The target is the probable molybdenum cofactor guanylyltransferase from Mycobacterium bovis.

Target sequence: MAELAPDTVPLAGVVLAGGESRRMGRDKATLPLPGGTTTLVEHMVGILGQRCAPVFVMAAPGQPLPTLPVPVLRDELPGLGPLPATGRGLRAAAEAGVRLAFVCAVDMPYLTVELIEDLARRAVQTDAEVVLPWDGRNHYLAAVYRTDLADRVDTLVGAGERKMSALVDASDALRIVMADSRPLTNVNSAAGLHAPMQPGR

Starting minibinder sequence: MSIEEIREAVKSIDIPPEEFIEEIRKLAKKLNIDQSLLALAFVSAEIEERHGVKAEPYQKSNGAMYIDLLKKEGGTWKIVKTYLIGEPPKKN

This is the structural model for those sequences.
């Protein structure tokens, strides 16, 4: 991958590694990938790092994570849900001077740089506040957000909202229809990480 | 309509691209929003296969549905054609 092209739109990255990525008391962020010791969170940071700068990892309080080459920002309280964590990530990106951020869950090992770039390009072309993929369902945590939405997140969280849909419903959003669901696949277990991939499904 | 019926309806269209788009508009009027978006995914794949361009279906927040055709120029994707597929519903 090209390291940096002069006409590449600046894009921050936000990986949500906390809370809702857990399953049955085990932390998905530290699940190892097949054939090695690389964890899901390390893998996701690697994918985003190919296109995004800076990249932030959002974590639960005290969540054990491997050493990462990017900032880890921790919630003050557990169980807050994805919306407050996204807001903190967007604010960090805004403070770094980047007006767009790609926000993703930690459990998407098949995510591609091509998808990230397609979403970012569309965000610039339409000036939409949110650009998210749809493959039969909305993928709020595989989407590009304007970082100034951090203020709107604060308002929504202050009003009791915890779901990403609340932010997107309150925003100028554009849905990109995806023929190929593979990059958007979430894995729920180590078994899912070992399963053969199926094209277009 | 089932997903298989939608897929077969899209595949049965055998007309030039402009007339192809008009048939998709007619189909979308018979479908709910989610079915229409699924049909657009199938249409985009057919356009890409038949014409060698990138086809990107999307929906704006006002409900309007589109397909853009793109070509790579100078290392970047440029929109070369935009088709409106479904009109936005009127706002109150």
């Amino acid at each position: 991958m090209a390291e940096l092209a002069p006409d590449t739109v600046p894009l921050a990255g936000v990986v949500l590694a906390g809370g809702e990525s857990r399953r049955m008391g085990r932390d998905k962020a530290t699940l190892p990938l097949p054939g090695g010791t690389t964890t899901l969170v390390e893998h996701m940071v690697g994918i985003l790092g190919q296109r995004c700068a800076p990249v932030f990892v959002m974590a639960a309080p005290g969540q054990p994570l491997p050493t990462l080459p990017v900032p880890v920002l921790r919630d003050e309280l557990p169980g807050l849900g994805p919306l407050p964590a996204t807001g903190r990530g967007l604010r960090a990106a805004a403070e770094a001077g980047v007006r767009l951020a790609f926000v993703c869950a930690v459990d998407m090992p098949y995510l591609t740089v091509e998808l990230i770039e397609d979403l970012a390009r569309r965000a610039v072309q339409t000036d939409a506040e949110v650009v998210l993929p749809w493959d039969g369902r909305n993928h709020y945590l595989a989407a590009v957000y304007r970082t100034d939405l951090a203020d709107r997140v604060d308002t929504l969280v202050g009003a009791g909202e915890r779901k990403m849909s609340a932010l997107v419903d309150a925003s100028d959003a554009l849905r990109i229809v995806m023929a190929d669901s593979r990059p958007l696949t979430n894995v729920n277990s180590a078994a899912g990480l070992h399963a053969p991939m199926q094209p277009g499904r | 309509m089932s997903i298989e019926e939608i897929r077969e309806a899209v595949k049965s269209i055998d007309i030039p691209p402009e007339e192809f788009i008009e048939e998709i508009r007619k189909l979308a009027k018979k479908l709910n929003i989610d079915q229409s978006l699924l049909a657009l995914a199938f249409v985009s794949a057919e356009i890409e296969e038949r014409h060698g361009v990138k086809a990107e279906p999307y929906q704006k927040s006002n409900g309007a549905m589109y397909i853009d055709l793109l070509k790579k120029e100078g290392g970047t994707w440029k929109i070369v054609k935009t088709y409106l597929i479904g009109e936005p519903p009127k706002k109150n």

All structures and binding outcomes described here are computed predictions, not measurements.

## Trial 1: L37Y + Q59F + W77Y

In the starting binder, Leu37 on helix 3 rests against target Trp134 and Val177. Gln59 on strand 1 hydrogen-bonds to target Arg175, and Trp77 on strand 3 leans on target Arg121.

The predicted effect is probably negative, so the starting design remains the running best. Phe59 keeps the backbone hydrogen bond but cannot make glutamine's side-chain bond, while Tyr77 still meets target Arg121. Tyr37 loses target Val177, and a salt bridge from binder Lys54 to target Asp118 disappears. These losses may outweigh the new packing around Phe59, though no single replacement can be blamed.

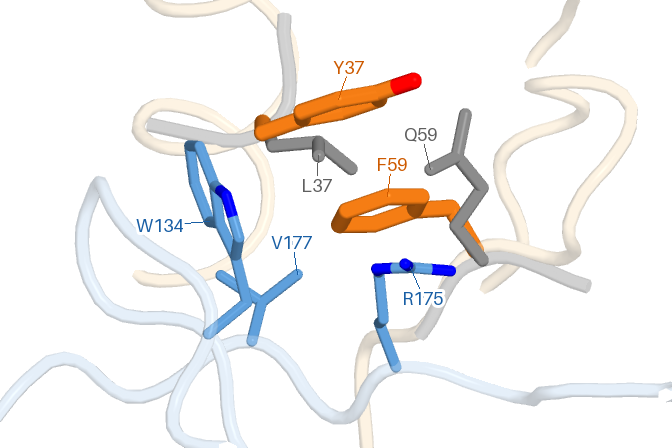
Q59F and L37Y beside target Trp134, Arg175 and Val177, with old side chains in gray, new ones in orange and target residues in blue. Here and below, any dashes link polar atoms that lie close in one sampled model; the text goes by what most predictions agree on, which may be fewer bonds.

## Trial 2: D34E + N92Q

Binder Asp34, on helix 3, touches target Trp134. Asn92, the binder's last residue, has no lasting contact with the target.

Predicted affinity rises, and both replacements enter the running best. Glu34 still meets Trp134, and Gln92 remains free of the target. Glutamate carries the same charge with an extra methylene group, which may sit more comfortably against the aromatic ring, but the trial does not separate the two changes.

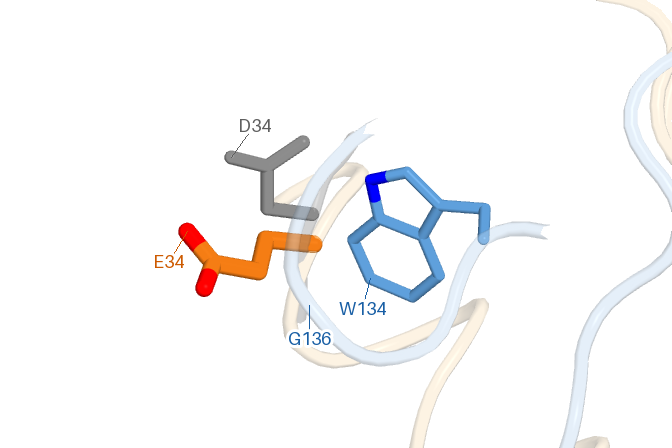
D34E with target Trp134 and Gly136.

## Trial 3: L38T + H51F + Q59M

On the binder's helix 3, Leu38 lies against target Trp134, while His51 has no regular target partner. Binder Gln59 engages target Arg175 through both backbone and side chain.

The combination is predicted to be harmless but no help, and it is not kept. The smaller Thr38 only grazes Trp134, and Phe51 stays out of the interface. Met59 retains just the backbone bond to Arg175. Packing gained elsewhere, including binder Glu56 against target Ile176, may offset the losses.

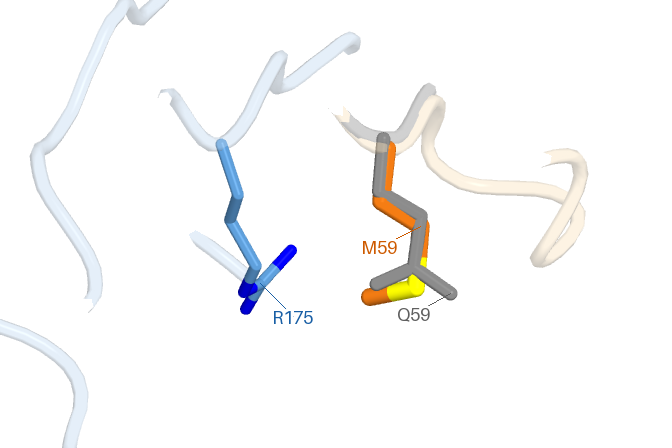
Q59M next to target Arg175.

## Trial 4: L38Y + K54H

Binder Leu38 contacts target Trp134. Lys54, on the binder's strand 1, forms a salt bridge with target Asp118 while sitting near the like-charged target Arg121.

Predicted affinity falls sharply, and the running best stands. The binder can no longer be placed reliably on the target, so its new contacts are unknown. Tyrosine may be too bulky beside Trp134, and histidine, shorter than lysine and mostly uncharged, would be a poor substitute in the salt bridge. Either or both could be responsible.

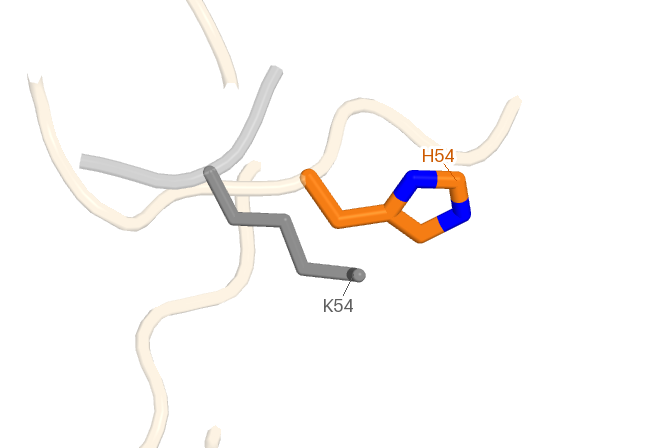
K54H, with the old binder overlaid on the new pose and no target residue near enough to draw.

## Trial 5: A45L + T76K

Neither Ala45 on the binder's helix 3 nor Thr76 on its strand 3 touches the target consistently.

This pair is expected to enhance affinity and is carried forward. Leu45 now reaches target Ala179, while Lys76 lies against target Asp7 and forms a salt bridge with it. Both longer side chains seem to span a gap with suitable chemistry, one hydrophobic and the other charged, although their separate contributions are unknown.

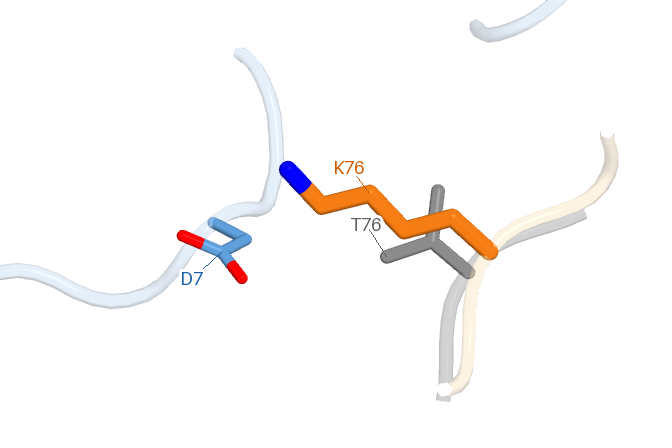
T76K alongside target Asp7.

## Trial 6: I15A

Ile15 sits in a binder loop and makes no sustained contact with the target.

Trimming it to alanine is predicted to be helpful, giving a new running best. Ala15 does not engage the target either, so the contacts do not explain the gain.

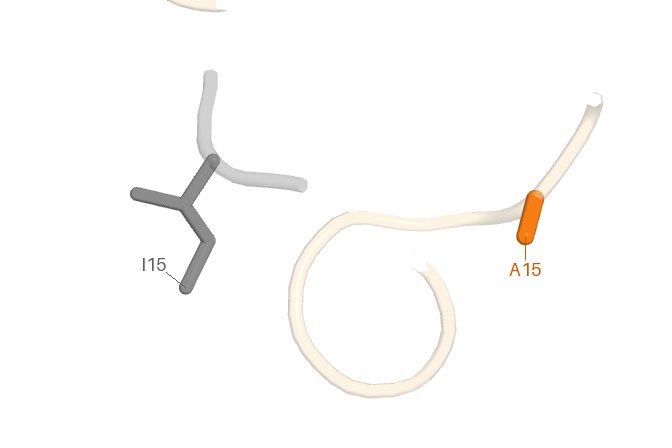
I15A, with the old binder superimposed on the new pose and no target residue within drawing range.

## Trial 7: E56Y + D68Y

Binder Glu56, on strand 1, forms salt bridges with target Arg121 and Arg122 and touches target Ile176. Asp68, on the binder's strand 2, also pairs with Arg122.

The predicted effect is strongly negative, and both replacements are dropped. No dependable bound arrangement emerges. The likely reason is that neutral, bulky tyrosines cannot balance the target's arginines as the acidic side chains do.

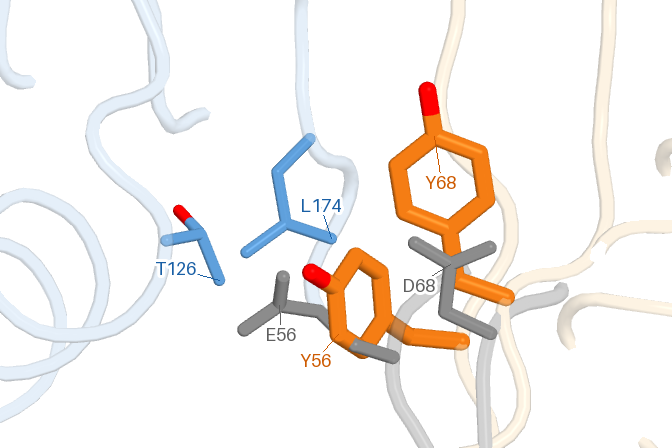
E56Y and D68Y with target Thr126 and Leu174, the old binder laid over the new pose.

## Trial 8: L38T + Q59M

Two replacements from trial 3 return, this time without H51F. In the running best, Leu38 rests on target Trp134, and Gln59 hydrogen-bonds to target Arg175.

Predicted affinity rises slightly, and the pair is kept. Thr38 again hardly reaches Trp134, and Met59 holds only the backbone bond to Arg175. Losing contacts does not explain a gain, but it suggests that these side-chain interactions are dispensable. The rest of the binder has also changed since trial 3, so the difference cannot be pinned on H51F.

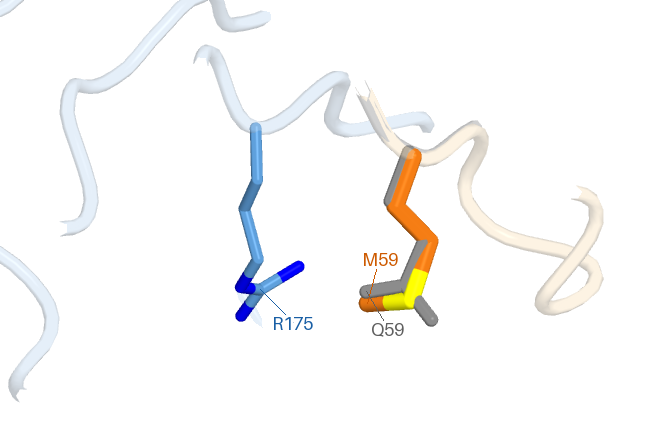
Q59M and target Arg175.

## Trial 9: L37M + K76R + T82P

Binder Leu37 touches target Trp134 and Val177, and Lys76 pairs with target Asp7. Thr82, also on the binder's strand 3, has no stable contact across the interface.

Predicted affinity is about the same, so the running best is unchanged. Met37 keeps leucine's partners and adds target Arg175. Arg76 gives up the salt bridge for a hydrogen bond to the backbone of target Glu3 and contact with target Ala5, while Pro82 stays unengaged. New contacts also appear at the target's last residue, Arg201. Gains and losses may simply cancel.

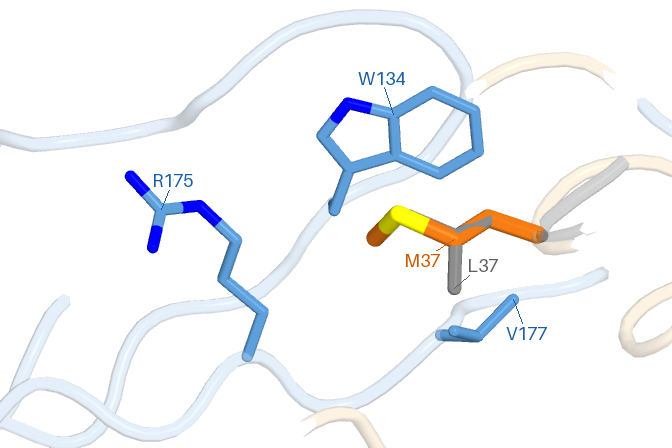
L37M among target Trp134, Arg175 and Val177.

## Trial 10: L37M + Q92N

Binder Leu37, lying against target Trp134 and Val177, again becomes methionine. The binder's terminal Gln92, which has no regular target partner, reverts to asparagine.

The predicted effect is neutral, and neither replacement is retained. Met37 once more adds target Arg175, and binder Phe42 meets the target's tail from Pro199 to Arg201, while binder Lys76 loses its packing against target Asp7. The extra reach of methionine seems to be worth little in this setting.

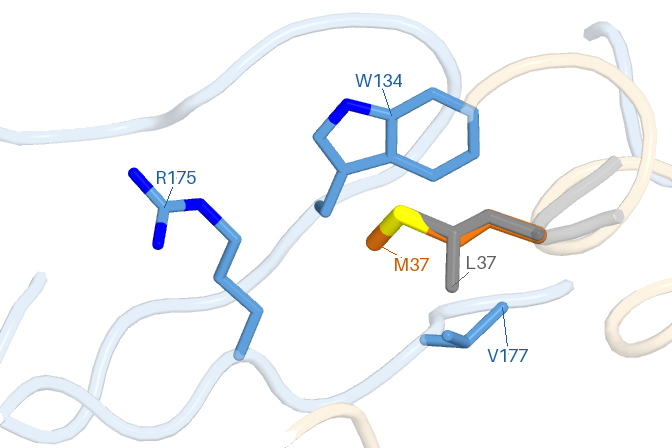
L37M shown with target Trp134, Arg175 and Val177.

## Trial 11: E34V + K54R

Binder Glu34 rests against target Trp134, and binder Lys54 makes its salt bridge with target Asp118.

These replacements are predicted to be harmless, without a gain, and are set aside. Val34 still touches Trp134, suggesting that this contact does not need a negative charge. Arg54 preserves the salt bridge despite lying near target Arg121, which fits the idea that a long, positive side chain suits position 54.

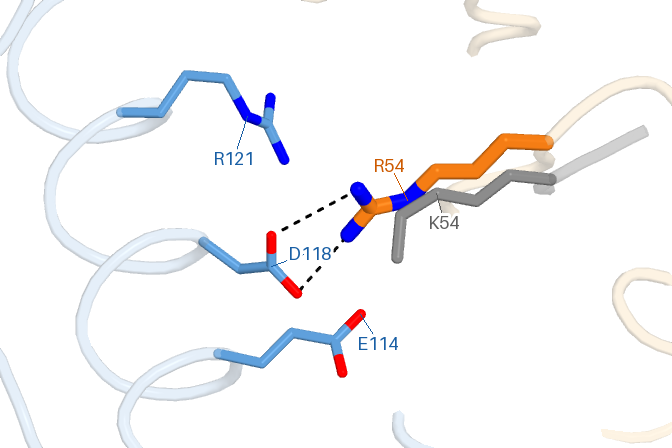
K54R near target Glu114, Asp118 and Arg121.

## Trial 12: P17L + L37M + I79T

Pro17, on the binder's helix 2, has no persistent target contact. Leu37 meets target Trp134 and Val177, and Ile79 on strand 3 just brushes target Arg122 and Gln125.

The predicted effect is positive, and all three join the running best. Met37 spreads across target Trp134, Arg175 and Val177, Thr79 only skims Gln125, and Leu17 remains outside the interface. L37M brings no net gain in trials 9 and 10, so the benefit may come from its companions or from the combination. Replacing a proline could steady helix 2, but the contacts cannot settle this.

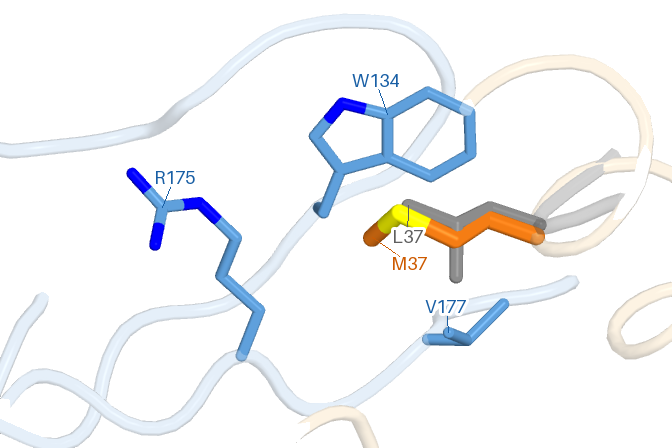
L37M beside target Trp134, Arg175 and Val177.

## Trial 13: M59Q

Binder Met59 shares a backbone hydrogen bond with target Arg175. This replacement restores the starting glutamine.

Predicted affinity holds steady, and Met59 stays in the running best. Gln59 makes the same backbone bond without regaining its earlier side-chain bond. Since this is the only replacement, it is good evidence that the strand pairing works about equally well with either side chain.

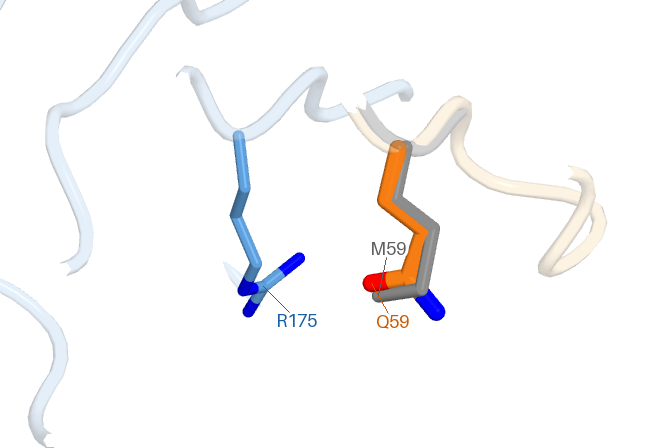
M59Q with target Arg175.

## Trial 14: P57V

Pro57, on the binder's strand 1, nestles against target Val177, and their backbones are hydrogen-bonded.

Valine is expected to leave affinity much as it is, and it is not adopted. Val57 keeps both interactions, although binder Trp77 loses touch with target Arg121. Another compact, nonpolar residue can apparently do proline's job here.

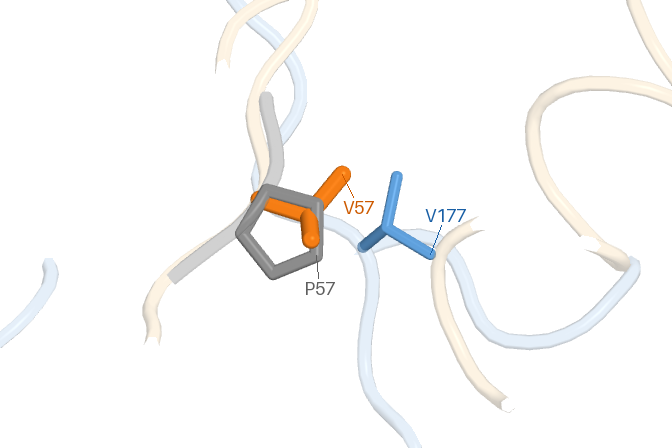
P57V next to target Val177.

## Trial 15: E49K + W77Y + K90P

Binder Trp77 leans on target Arg121. Neither Glu49 on the binder's helix 3 nor Lys90 in its closing loop contacts the target steadily.

There is no clear change in predicted affinity, and the running best stands. Tyr77 still lies against Arg121, suggesting that either aromatic ring can serve. Binder Leu45 and Glu48 pick up contacts with the target's tail, including a salt bridge to Arg201, while binder Met37 loses target Arg175. As in trials 9 and 10, engaging the tail brings no evident benefit.

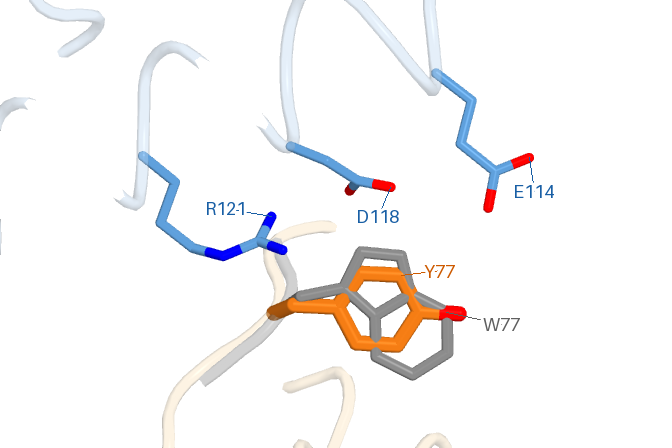
W77Y with target Glu114, Asp118 and Arg121.

## Trial 16: K60D + D68Y

Lys60, on the binder's strand 1, makes only glancing contact with target Ala173 and Leu174. Binder Asp68 forms a salt bridge with target Arg122.

The pair is predicted to be very harmful and is discarded. Tyr68 lies against Arg122 but cannot complement its charge, and Asp60 only grazes Ala173. Binder Tyr58 and Trp77 also lose their packing against target Arg122 and Arg121, respectively. D68Y features in the large drop of trial 7 too, which points to the lost salt bridge, though neither trial tests it alone.

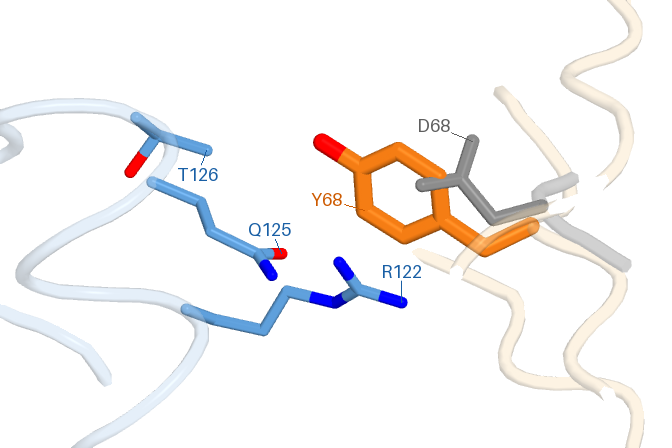
D68Y near target Arg122, Gln125 and Thr126.

## Trial 17: V43A

Val43 lies on the binder's helix 3 and has no lasting contact with the target.

Alanine is predicted to be harmless but offers no advantage, so valine remains. Ala43 is likewise out of contact. Shifts elsewhere may balance out: binder Leu70 gains target Arg121, for example, while binder Tyr58 loses target Ile176.

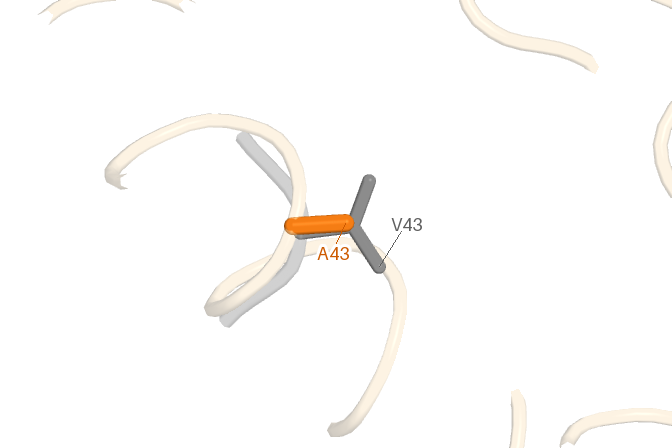
V43A, with no target residue close enough to show.

## The overall best design

The best design in the series comes from trial 12. It carries I15A + P17L + D34E + L37M + L38T + A45L + Q59M + T76K + I79T + N92Q. Its predicted binding is far better than that of the start, and its interface is modelled with confidence.

Final sequence: MSIEEIREAVKSIDAPLEEFIEEIRKLAKKLNIEQSMTALAFVSLEIEERHGVKAEPYMKSNGAMYIDLLKKEGGKWKTVKTYLIGEPPKKQ

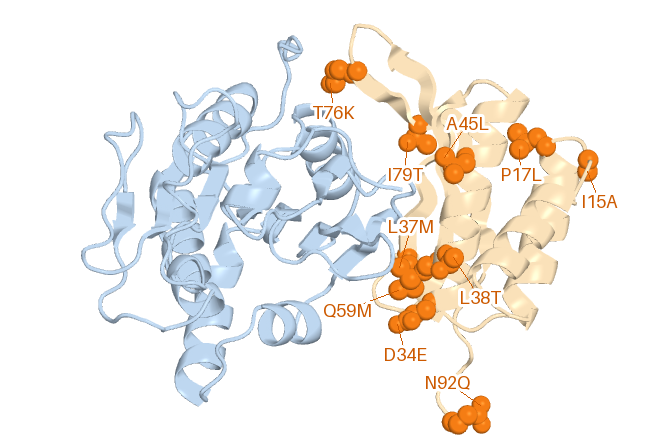
The whole final complex, with the target in pale blue, the binder in pale orange and side chains that differ from the start as orange spheres.

## What this target wants from a binder

The predictions favor backbone pairing along the target's strand, with binder positions 57, 59 and 61 hydrogen-bonded to target Val177, Arg175 and Ala173. Proline or valine serves at 57, and methionine or glutamine at 59. Alongside, binder Tyr58 covers target Arg122, Leu174 and Ile176, and Ser61 hydrogen-bonds to target Asp172.

They also favor matching the charges on the neighboring target helix. That means acidic binder residues at 56 and 68 facing target Arg121 and Arg122, lysine or arginine at 54 for target Asp118, and an aromatic ring at 77 against Arg121.

Binder helix 3 supplies packing, with glutamate or valine at 34 against target Trp134, leucine or methionine at 37 across target Trp134 and Val177, and Ala41 and Leu45 against target Ala179. Leu45 is favored jointly with binder Lys76, which pairs with target Asp7.

The predictions argue against trading the acidic residues for tyrosine, and against combining tyrosine at 38 with histidine at 54. Extra contacts with the target's tail earn no clear reward, so preserving the paired backbone and the surrounding salt bridges appears to matter more.